Mutating an antibody against Immunity protein 22

Our target was Immunity protein 22, a bacterial protein, of which this sequence may represent a single domain: MASNKQCFLVNIWIGIADENFGNYIDQDRYGDECAFCQDIGQRYDVDTFSVYVAENLVDLDDLIVEIPFSESYEDVLIGKCNEIGLTKANAYISILNEKLEIADKTKDFSGLRFIGTFYYYLPDEWSKNGVI

We began with an antibody Fv, made of heavy-chain and light-chain variable domains: VH: QVQLVQSGAEVKKPGSSVKVSCKASGGISKSDWINWVRQAPGQGLEWMGGINPSRDIINYAQKFQGRVTITADKSTSTAYMELSSLRSEDTAVYYCARASAELGFLPSAMDVWGQGTTVTVSS VL: QSVLTQPPSASGTPGQRVTISCSGSSSSSGLLGLNWYQQLPGTAPKLLIYDDDERLSGVPDRFSGSKSGTSASLAISGLQSEDEADYYCAAVDFSLSTLVFGGGIKLTVL

A model of the two together, with the target as the first chain:
């Protein structure tokens, strides 16, 4: 019996990181008191957490292609960013494989906006339904 | 504004197959899924499977695995559902429905539905 | 073997608030993205609520959804005669990448 292709979740923030951004996400230093962790209601798994901050603003397309597995969701992500007027940014956060219960999705995340939760697929050679 | 137009009603004998078409006017985006849902007379809704034509990904309900084949033709924006080895309990209205990842975080919110195709399986 | 259970019927009178329920089993913790559909007699289903509590554009605000754990509810305030219909909950079984419908509930407006 053939299996359906397994999808996975990704949560994405994009924006212009403010001067406090580094401290905001610093789970190693602040533990449970990490401000980002409090805003998302949990600590993040370092193995599924990705963050990037560029020196200068870049076009949204250039930033998004660097987000993990973005080929699966980039068109939807770009559309949602355009809906809120976000066309240039210097930073993203992504968290893989978590269903987050974020209390206030519309708040400021140290200069970033929570864009949403998306889904992605592993490349075919990595699929759980294949021979790996 | 997508509209889904399905092929016409079918009368089939047990053991045969039926193939229903679903044409999406206005096109299909890369994030869109076309789902197939059936409803037997007086019964509830039953998901059969779905396809993302742009990514060539097909998911099936376990109950129909092996009997249903879902395909799409991107050049005509048309999805197809073929159900084989028909039995009398396959008598139902078959719907196609569009779900978009722009609506909800999973491709499950079916905001556009076809008119339905009645398939009658009788001797 | 539906993993979403709905009572077979409910009723209310015009102007009242009714609540329609949808429950998952204990094995349904992997169900995500709960949607609500209305089906008027002889018509295709119509999406009302997606992502547990998000109202589709054009749906009156007297329809509202909520979810807590494996239990979900659709509330209809200011009940009207045209709300008489079948109502289905649906969700994604994320581990199987399948959609699941509840059995449906017939709402009668008396």
């Amino acid at each position: 019996m053939a299996s359906n292709k397994q999808c996975f979740l990704v949560n994405i923030w994009i924006g212009i990181a403010d001067e406090n951004f580094g401290n905001y996400i610093d789970q190693d230093r602040y533990g449970d008191e990490c401000a980002f962790c409090q805003d998302i209601g949990q600590r993040y798994d370092v193995d599924t957490f990705s963050v990037y901050v560029a020196e200068n603003l870049v076009d949204l397309d250039d930033l998004i292609v660097e987000i993990p597995f973005s080929e699966s969701y980039e068109d939807v992500l770009i559309g949602k960013c355009n809906e809120i007027g976000l066309t240039k940014a210097n930073a993203y956060i992504s968290i893989l494989n978590e269903k987050l219960e974020i209390a206030d999705k519309t708040k400021d995340f140290s200069g970033l906006r929570f864009i949403g939760t998306f889904y992605y697929y592993l490349p075919d050679e990595w699929s759980k339904n294949g021979v790996i | 504004q997508v509209q889904l137009v399905q092929s016409g009603a079918e009368v089939k004998k047990p053991g045969s197959s039926v193939k229903v078409s679903c044409k999406a006017s206005g096109g299909i985006s890369k994030s869109d899924w076309i789902n197939w849902v059936r409803q037997a007379p007086g019964q509830g809704l039953e998901w059969m499977g779905g396809i993302n034509p742009s990514r060539d990904i097909i998911n099936y309900a376990q109950k129909f695995q092996g009997r249903v084949t879902i395909t799409a033709d991107k050049s005509t924006s048309t999805a197809y559902m073929e159900l084989s080895s028909l039995r009398s309990e396959d008598t139902a209205v078959y719907y196609c429905a569009r779900a978009s990842a722009e609506l909800g975080f999973l491709p499950s919110a079916m905001d556009v539905w076809g008119q339905g195709t009645t398939v009658t399986v009788s001797s | 073997q539906s993993v979403l259970t709905q009572p077979p019927s409910a009723s209310g009178t015009p102007g009242q608030r009714v609540t329609i329920s949808c429950s998952g089993s204990s094995s349904s913790s992997g169900l995500l993205g709960l949607n609500w559909y209305q089906q008027l007699p002889g018509t295709a289903p119509k999406l009302l609520i997606y992502d547990d509590d998000e109202r589709l554009s054009g749906v009156p605000d007297r329809f509202s959804g909520s979810k807590s754990g494996t239990s979900a509810s659709l509330a209809i305030s200011g009940l009207q005669s045209e709300d008489e219909a079948d109502y289905y909950c649906a969700a994604v079984d994320f581990s199987l990448s399948t959609l699941v419908f509840g059995g449906g509930i017939k709402l009668t407006v008396l």

Residues are numbered sequentially along each chain, rather than by an antibody convention. The site took in the target's N-terminal stretch through Leu9, a helical region carrying Ser72, Asp75 and Val76, and a strand bearing Thr117 and Tyr119, with Lys99 and Tyr121 in loops. At the outset, the heavy-chain loops met the helical region and Tyr119, while CDR-H2 and CDR-L3 shared the N-terminal stretch. Every structure and binding effect here was computed rather than measured.

Trial 1. We tried heavy-chain P107A on the starting design, and predicted binding was far weaker. In CDR-H3, the proline had rested against target Tyr119; with alanine, the antibody could not be placed reliably. Proline both restrains a backbone and offers a ring to aromatic neighbours, and either property may have mattered.

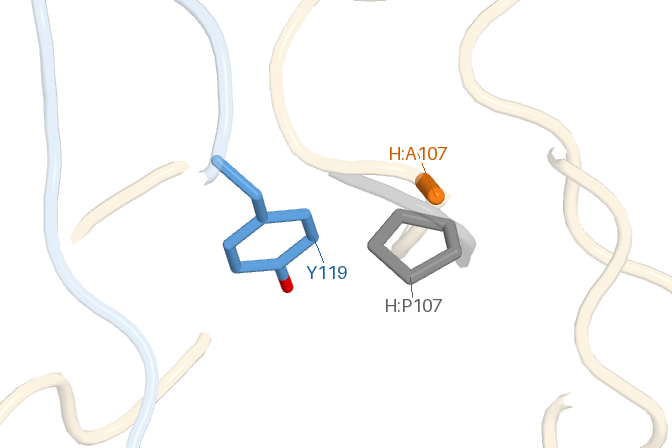
Heavy-chain P107A beside target Tyr119, with the old side chain gray, the new one orange and the target residue blue. Only one of the repeated predictions is pictured each time, with dashes for its possible hydrogen bonds; the text follows the consensus of the predictions, so the two can differ.

Trial 2. Heavy-chain S31Y was expected to enhance affinity. This CDR-H1 serine had only grazed target Val76 and Tyr119. Tyrosine lay against target Tyr73, Asp75 and Val76 and hydrogen-bonded to the Asp75 backbone, so its longer reach probably helped. The antibody also shifted, and heavy-chain Arg55 gained contact with target Tyr121. This design became the current lead.

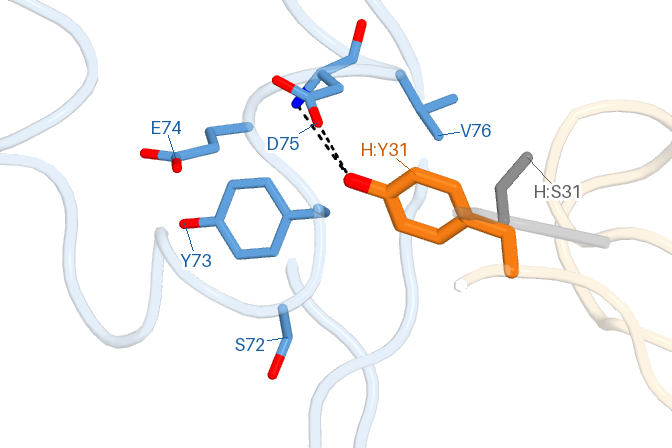
Heavy-chain S31Y with target residues Ser72 through Val76.

Trial 3. Heavy-chain L106V, in CDR-H3, was predicted to destabilize the complex severely. Leucine had only brushed target Cys7, Leu9 and Tyr119, and valine made no lasting contact. The antibody moved, and heavy-chain Gln65 lost its hydrogen bond to the target's Ala2 backbone. Such light contacts hardly explained the cost; perhaps the beta-branched valine altered the loop's shape.

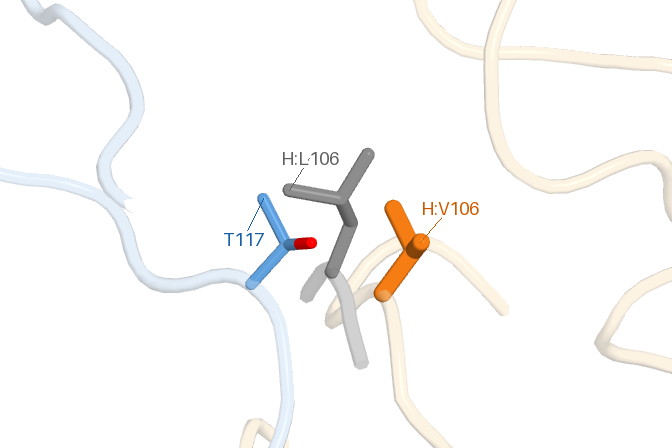
Heavy-chain L106V near target Thr117, with the old binder overlaid on the new pose.

Trial 4. With light-chain S97Y, in CDR-L3, we expected a much weaker binder. Serine had hydrogen-bonded to the backbone of target Lys5 and, through its own backbone, to target Asn4. Tyrosine instead met target Phe8 and Leu9 in a shifted complex, where heavy-chain Asn59 and Tyr60 also lost hold of Asn4. The ring was probably too bulky for the original arrangement.

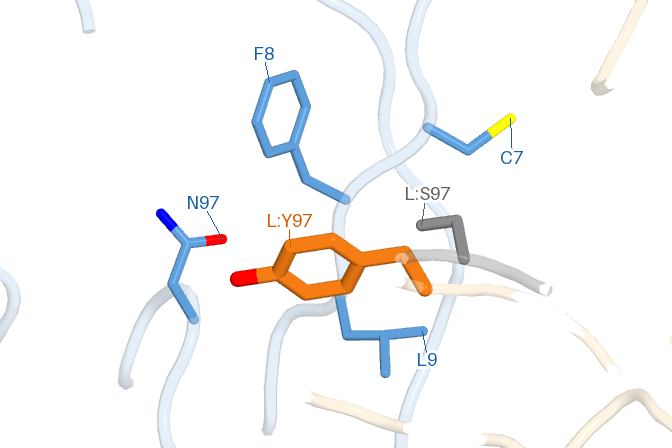
Light-chain S97Y with target Cys7, Phe8, Leu9 and Asn97, the old binder overlaid on the new pose.

Trial 5. The heavy-chain pair Y31L/W33L was expected to reduce affinity sharply. In CDR-H1, Tyr31 had engaged the target's helical region, while Trp33 had skimmed target Tyr119 and Tyr121. With both rings replaced, no dependable binding mode emerged, and this trial alone could not apportion the blame.

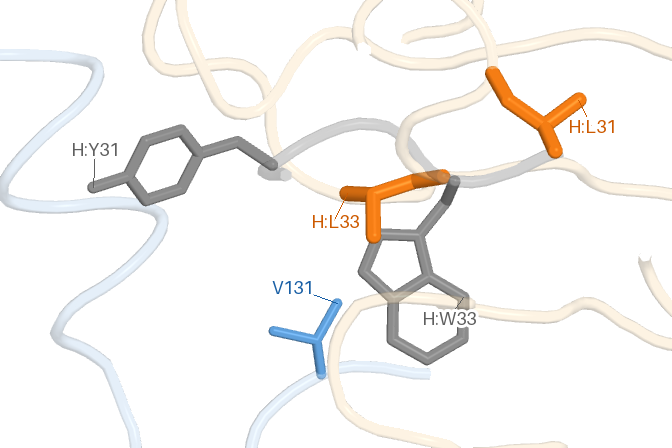
Heavy-chain Y31L/W33L with target Val131, the old binder overlaid on the new pose.

Trial 6. Heavy-chain W33L by itself was predicted to be very harmful. The complex was again uncertain, so this mutation was enough to do the damage without Y31L. Since tryptophan had touched target Tyr119 and Tyr121 so lightly, its broad ring may instead have supported the neighbouring antibody loops.

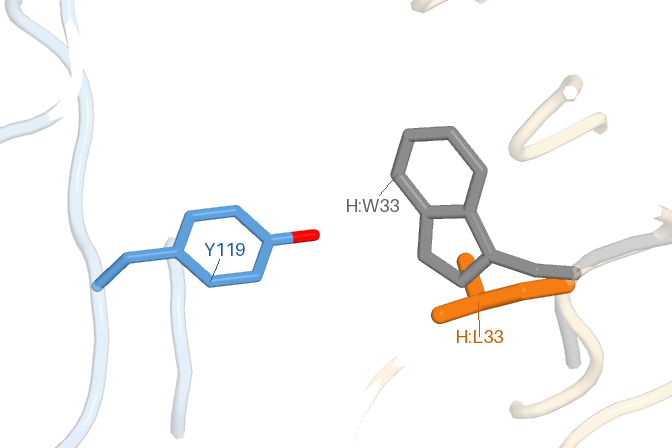
Heavy-chain W33L near target Tyr119, with the old binder overlaid on the new pose.

Trial 7. For heavy-chain F105P, predicted binding was much weaker. This CDR-H3 phenylalanine had nestled against target Leu9, Lys99 and Thr117, whereas the proline variant found no convincing placement. Proline probably could not cover that surface, and may also have bent the loop.

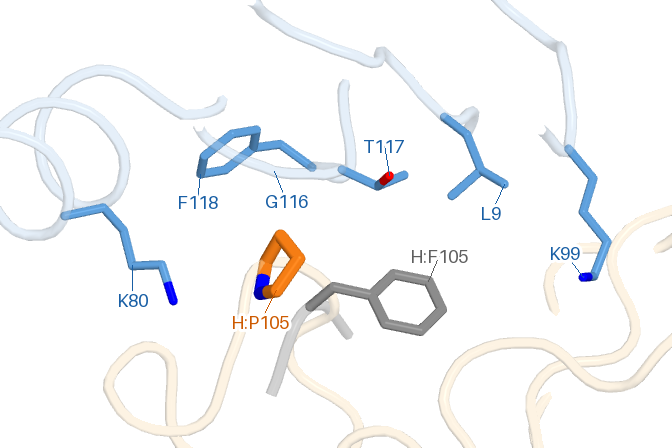
Heavy-chain F105P among target residues including Leu9, Lys99 and Thr117.

Trial 8. The combination heavy-chain Y31P/light-chain S97G was expected to reduce affinity. Proline kept none of tyrosine's contacts with the helical region, and glycine only grazed target Asn4 and Lys5. The antibody shifted, and heavy-chain Phe105 left target Leu9 and Thr117. Either mutation, or both, could have been responsible.

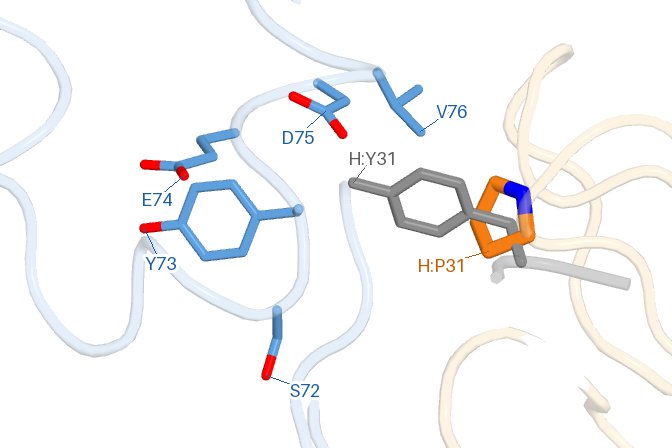
Heavy-chain Y31P with target residues Ser72 through Val76.

Trial 9. Heavy-chain Y31R was predicted to destabilize the complex greatly. You might imagine arginine pairing with target Asp75, but no trustworthy pose appeared. Apparently length and positive charge could not replace a ring lying against target Tyr73, Asp75 and Val76.

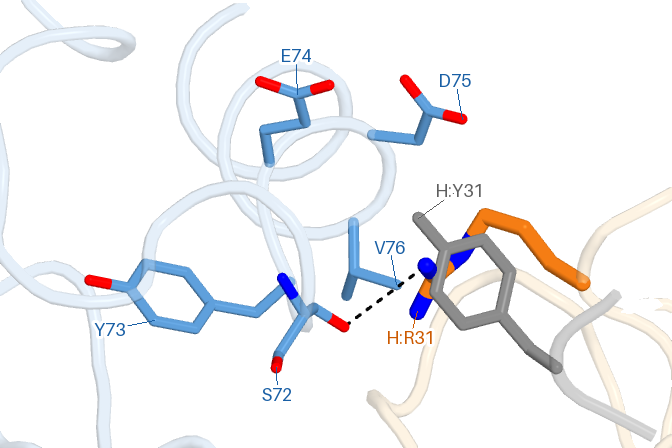
Heavy-chain Y31R with target residues Ser72 through Val76.

Trial 10. Heavy-chain P107I gave what we expected to be a far weaker binder. Where proline had met target Tyr119, isoleucine left the antibody's position unresolved. As with alanine, being nonpolar did not seem sufficient, which pointed toward proline's particular geometry.

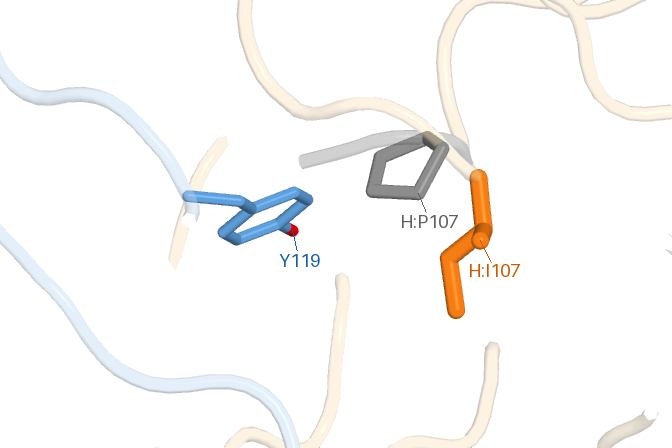
Heavy-chain P107I beside target Tyr119.

Trial 11. In CDR-H2, heavy-chain R55H was predicted to be harmful. Arginine had hydrogen-bonded to the backbone of target Ser72 and leaned on both that residue and target Tyr121. Histidine made no persistent contact, plausibly because it was too short.

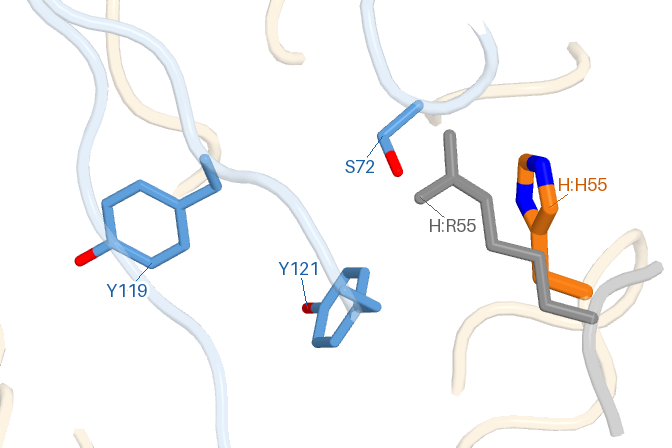
Heavy-chain R55H with target Ser72, Tyr119 and Tyr121.

Trial 12. Heavy-chain R55K was expected to reduce affinity substantially. Lysine bonded to the backbone of target Glu71 instead of Ser72. The antibody repositioned, gaining contacts with target Ala2 while heavy-chain Asn59 and Tyr60 lost theirs around target Asn4 and Lys5. Since the charge was preserved, arginine's flat, hydrogen-bonding guanidinium group probably mattered.

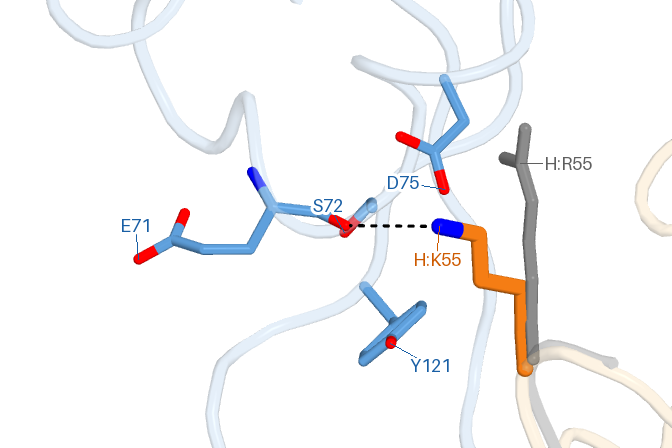
Heavy-chain R55K with target Glu71, Ser72, Asp75 and Tyr121, the old binder overlaid on the new pose.

Trial 13. With light-chain S97F, predicted binding was far weaker. Serine's hydrogen bonds to target Asn4 and Lys5 gave way to a complex too uncertain to interpret. Together with the tyrosine result, this suggested little room for an aromatic ring here.

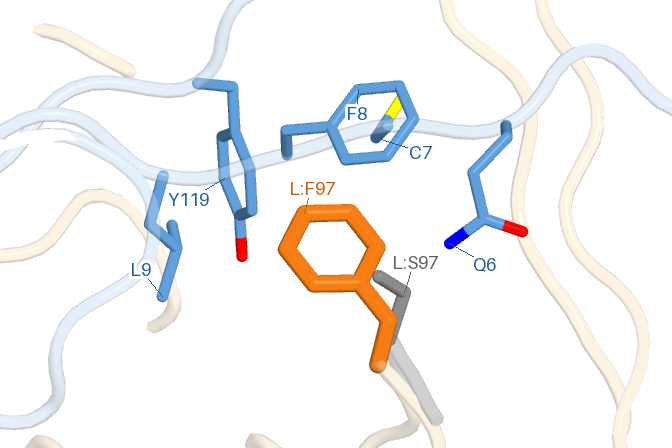
Light-chain S97F with target Gln6 through Leu9 and Tyr119, the old binder overlaid on the new pose.

Trial 14. Heavy-chain P107D was predicted to destabilize the complex, though less than alanine or isoleucine had. Aspartate retained proline's contact with target Tyr119, but nearby contacts were reshuffled: heavy-chain Phe105 lost target Leu9, and light-chain Phe94 traded target Phe8 for Tyr119. That fitted a role for proline in organizing the loop, without explaining why aspartate cost less.

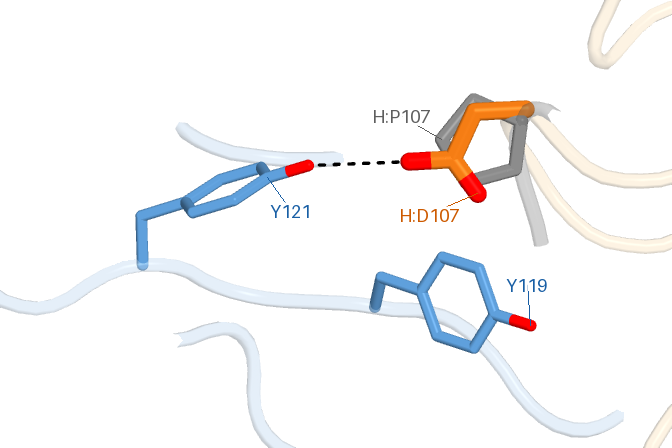
Heavy-chain P107D beside target Tyr119 and Tyr121.

Trial 15. Light-chain F94L, in CDR-L3, was predicted to be harmless, leaving binding about the same. Leucine lost contact with target Phe8 but kept Cys7 and Leu9, along with the hydrogen bond from its own backbone to target Gln6. A smaller hydrophobic side chain seemed adequate, but with no gain, the current lead kept phenylalanine.

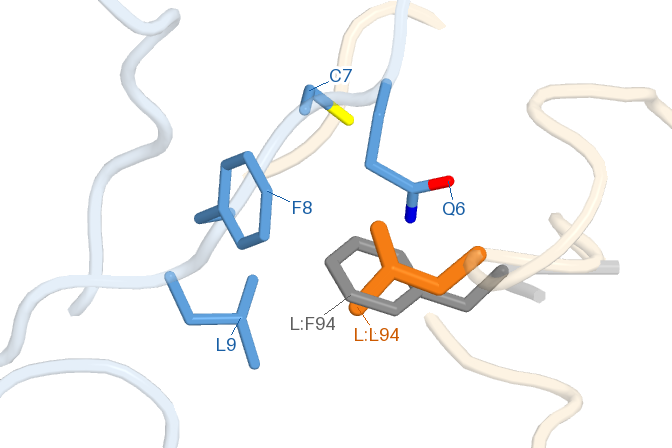
Light-chain F94L with target Gln6, Cys7, Phe8 and Leu9.

Trial 16. Heavy-chain N52E, in CDR-H2, was predicted to stabilize the complex. Neither asparagine nor glutamate touched the target consistently. Elsewhere, heavy-chain Tyr31 moved its hydrogen bond from the backbone of target Asp75 to that of Glu71 and left Val76, while heavy-chain Ala101 left target Tyr119. These contacts did not explain the gain. The mutation joined S31Y in the current lead.

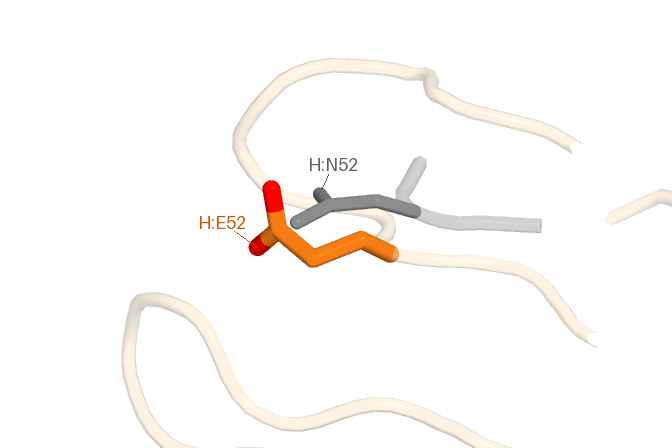
Heavy-chain N52E, with no target residue close enough to be drawn.

Trial 17. With heavy-chain F105Y/light-chain S97A, predicted binding was stronger. Tyrosine preserved phenylalanine's contacts with target Leu9, Lys99 and Thr117. Alanine kept the bond from its backbone to target Asn4 but lacked serine's bond to Lys5. Heavy-chain Leu106 settled against target Leu9, while heavy-chain Tyr31 lost contact with target Asp75. Neither mutation was tested alone, so we could not assign the credit. Both were carried forward.

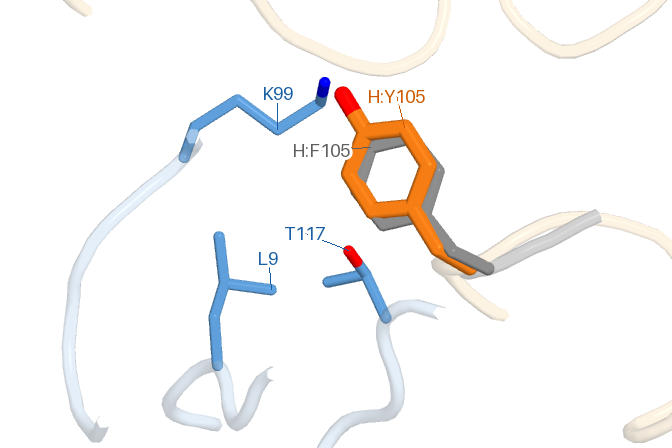
Heavy-chain F105Y with target Leu9, Lys99 and Thr117.

The best design overall carried heavy-chain S31Y/N52E/F105Y and light-chain S97A. It was expected to be a much stronger binder than the starting antibody, although its interface was modelled with only moderate confidence.

Its sequence was: VH: QVQLVQSGAEVKKPGSSVKVSCKASGGISKYDWINWVRQAPGQGLEWMGGIEPSRDIINYAQKFQGRVTITADKSTSTAYMELSSLRSEDTAVYYCARASAELGYLPSAMDVWGQGTTVTVSS VL: QSVLTQPPSASGTPGQRVTISCSGSSSSSGLLGLNWYQQLPGTAPKLLIYDDDERLSGVPDRFSGSKSGTSASLAISGLQSEDEADYYCAAVDFSLATLVFGGGIKLTVL

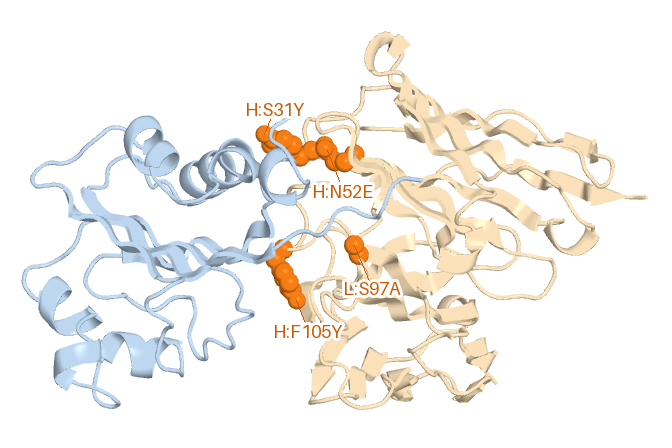
The whole final complex, with the target pale blue, the binder pale orange and the side chains that differ from the start as orange spheres.

So what did this target want from a binder? Around its helical region, the predictions favored tyrosine at heavy-chain 31 and arginine at heavy-chain 55, both reaching the target backbone, alongside an untested salt bridge from heavy-chain Lys30 to target Asp75. In CDR-H3, they favored an aromatic ring at 105 against target Leu9, Lys99 and Thr117, leucine at 106, and proline at 107 against target Tyr119. They also preferred heavy-chain Trp33 and Glu52, despite little direct contact.

Along the target's N-terminal stretch, the modelled interface featured backbone hydrogen bonds involving heavy-chain Asn59 and Tyr60 and CDR-L3. There the predictions favored a small residue, alanine or serine, at light-chain 97, and accepted either phenylalanine or leucine at light-chain 94. They argued against putting an aromatic ring at light-chain 97, replacing heavy-chain Pro107, or assuming that a conservative swap, such as heavy-chain R55K or L106V, would be safe.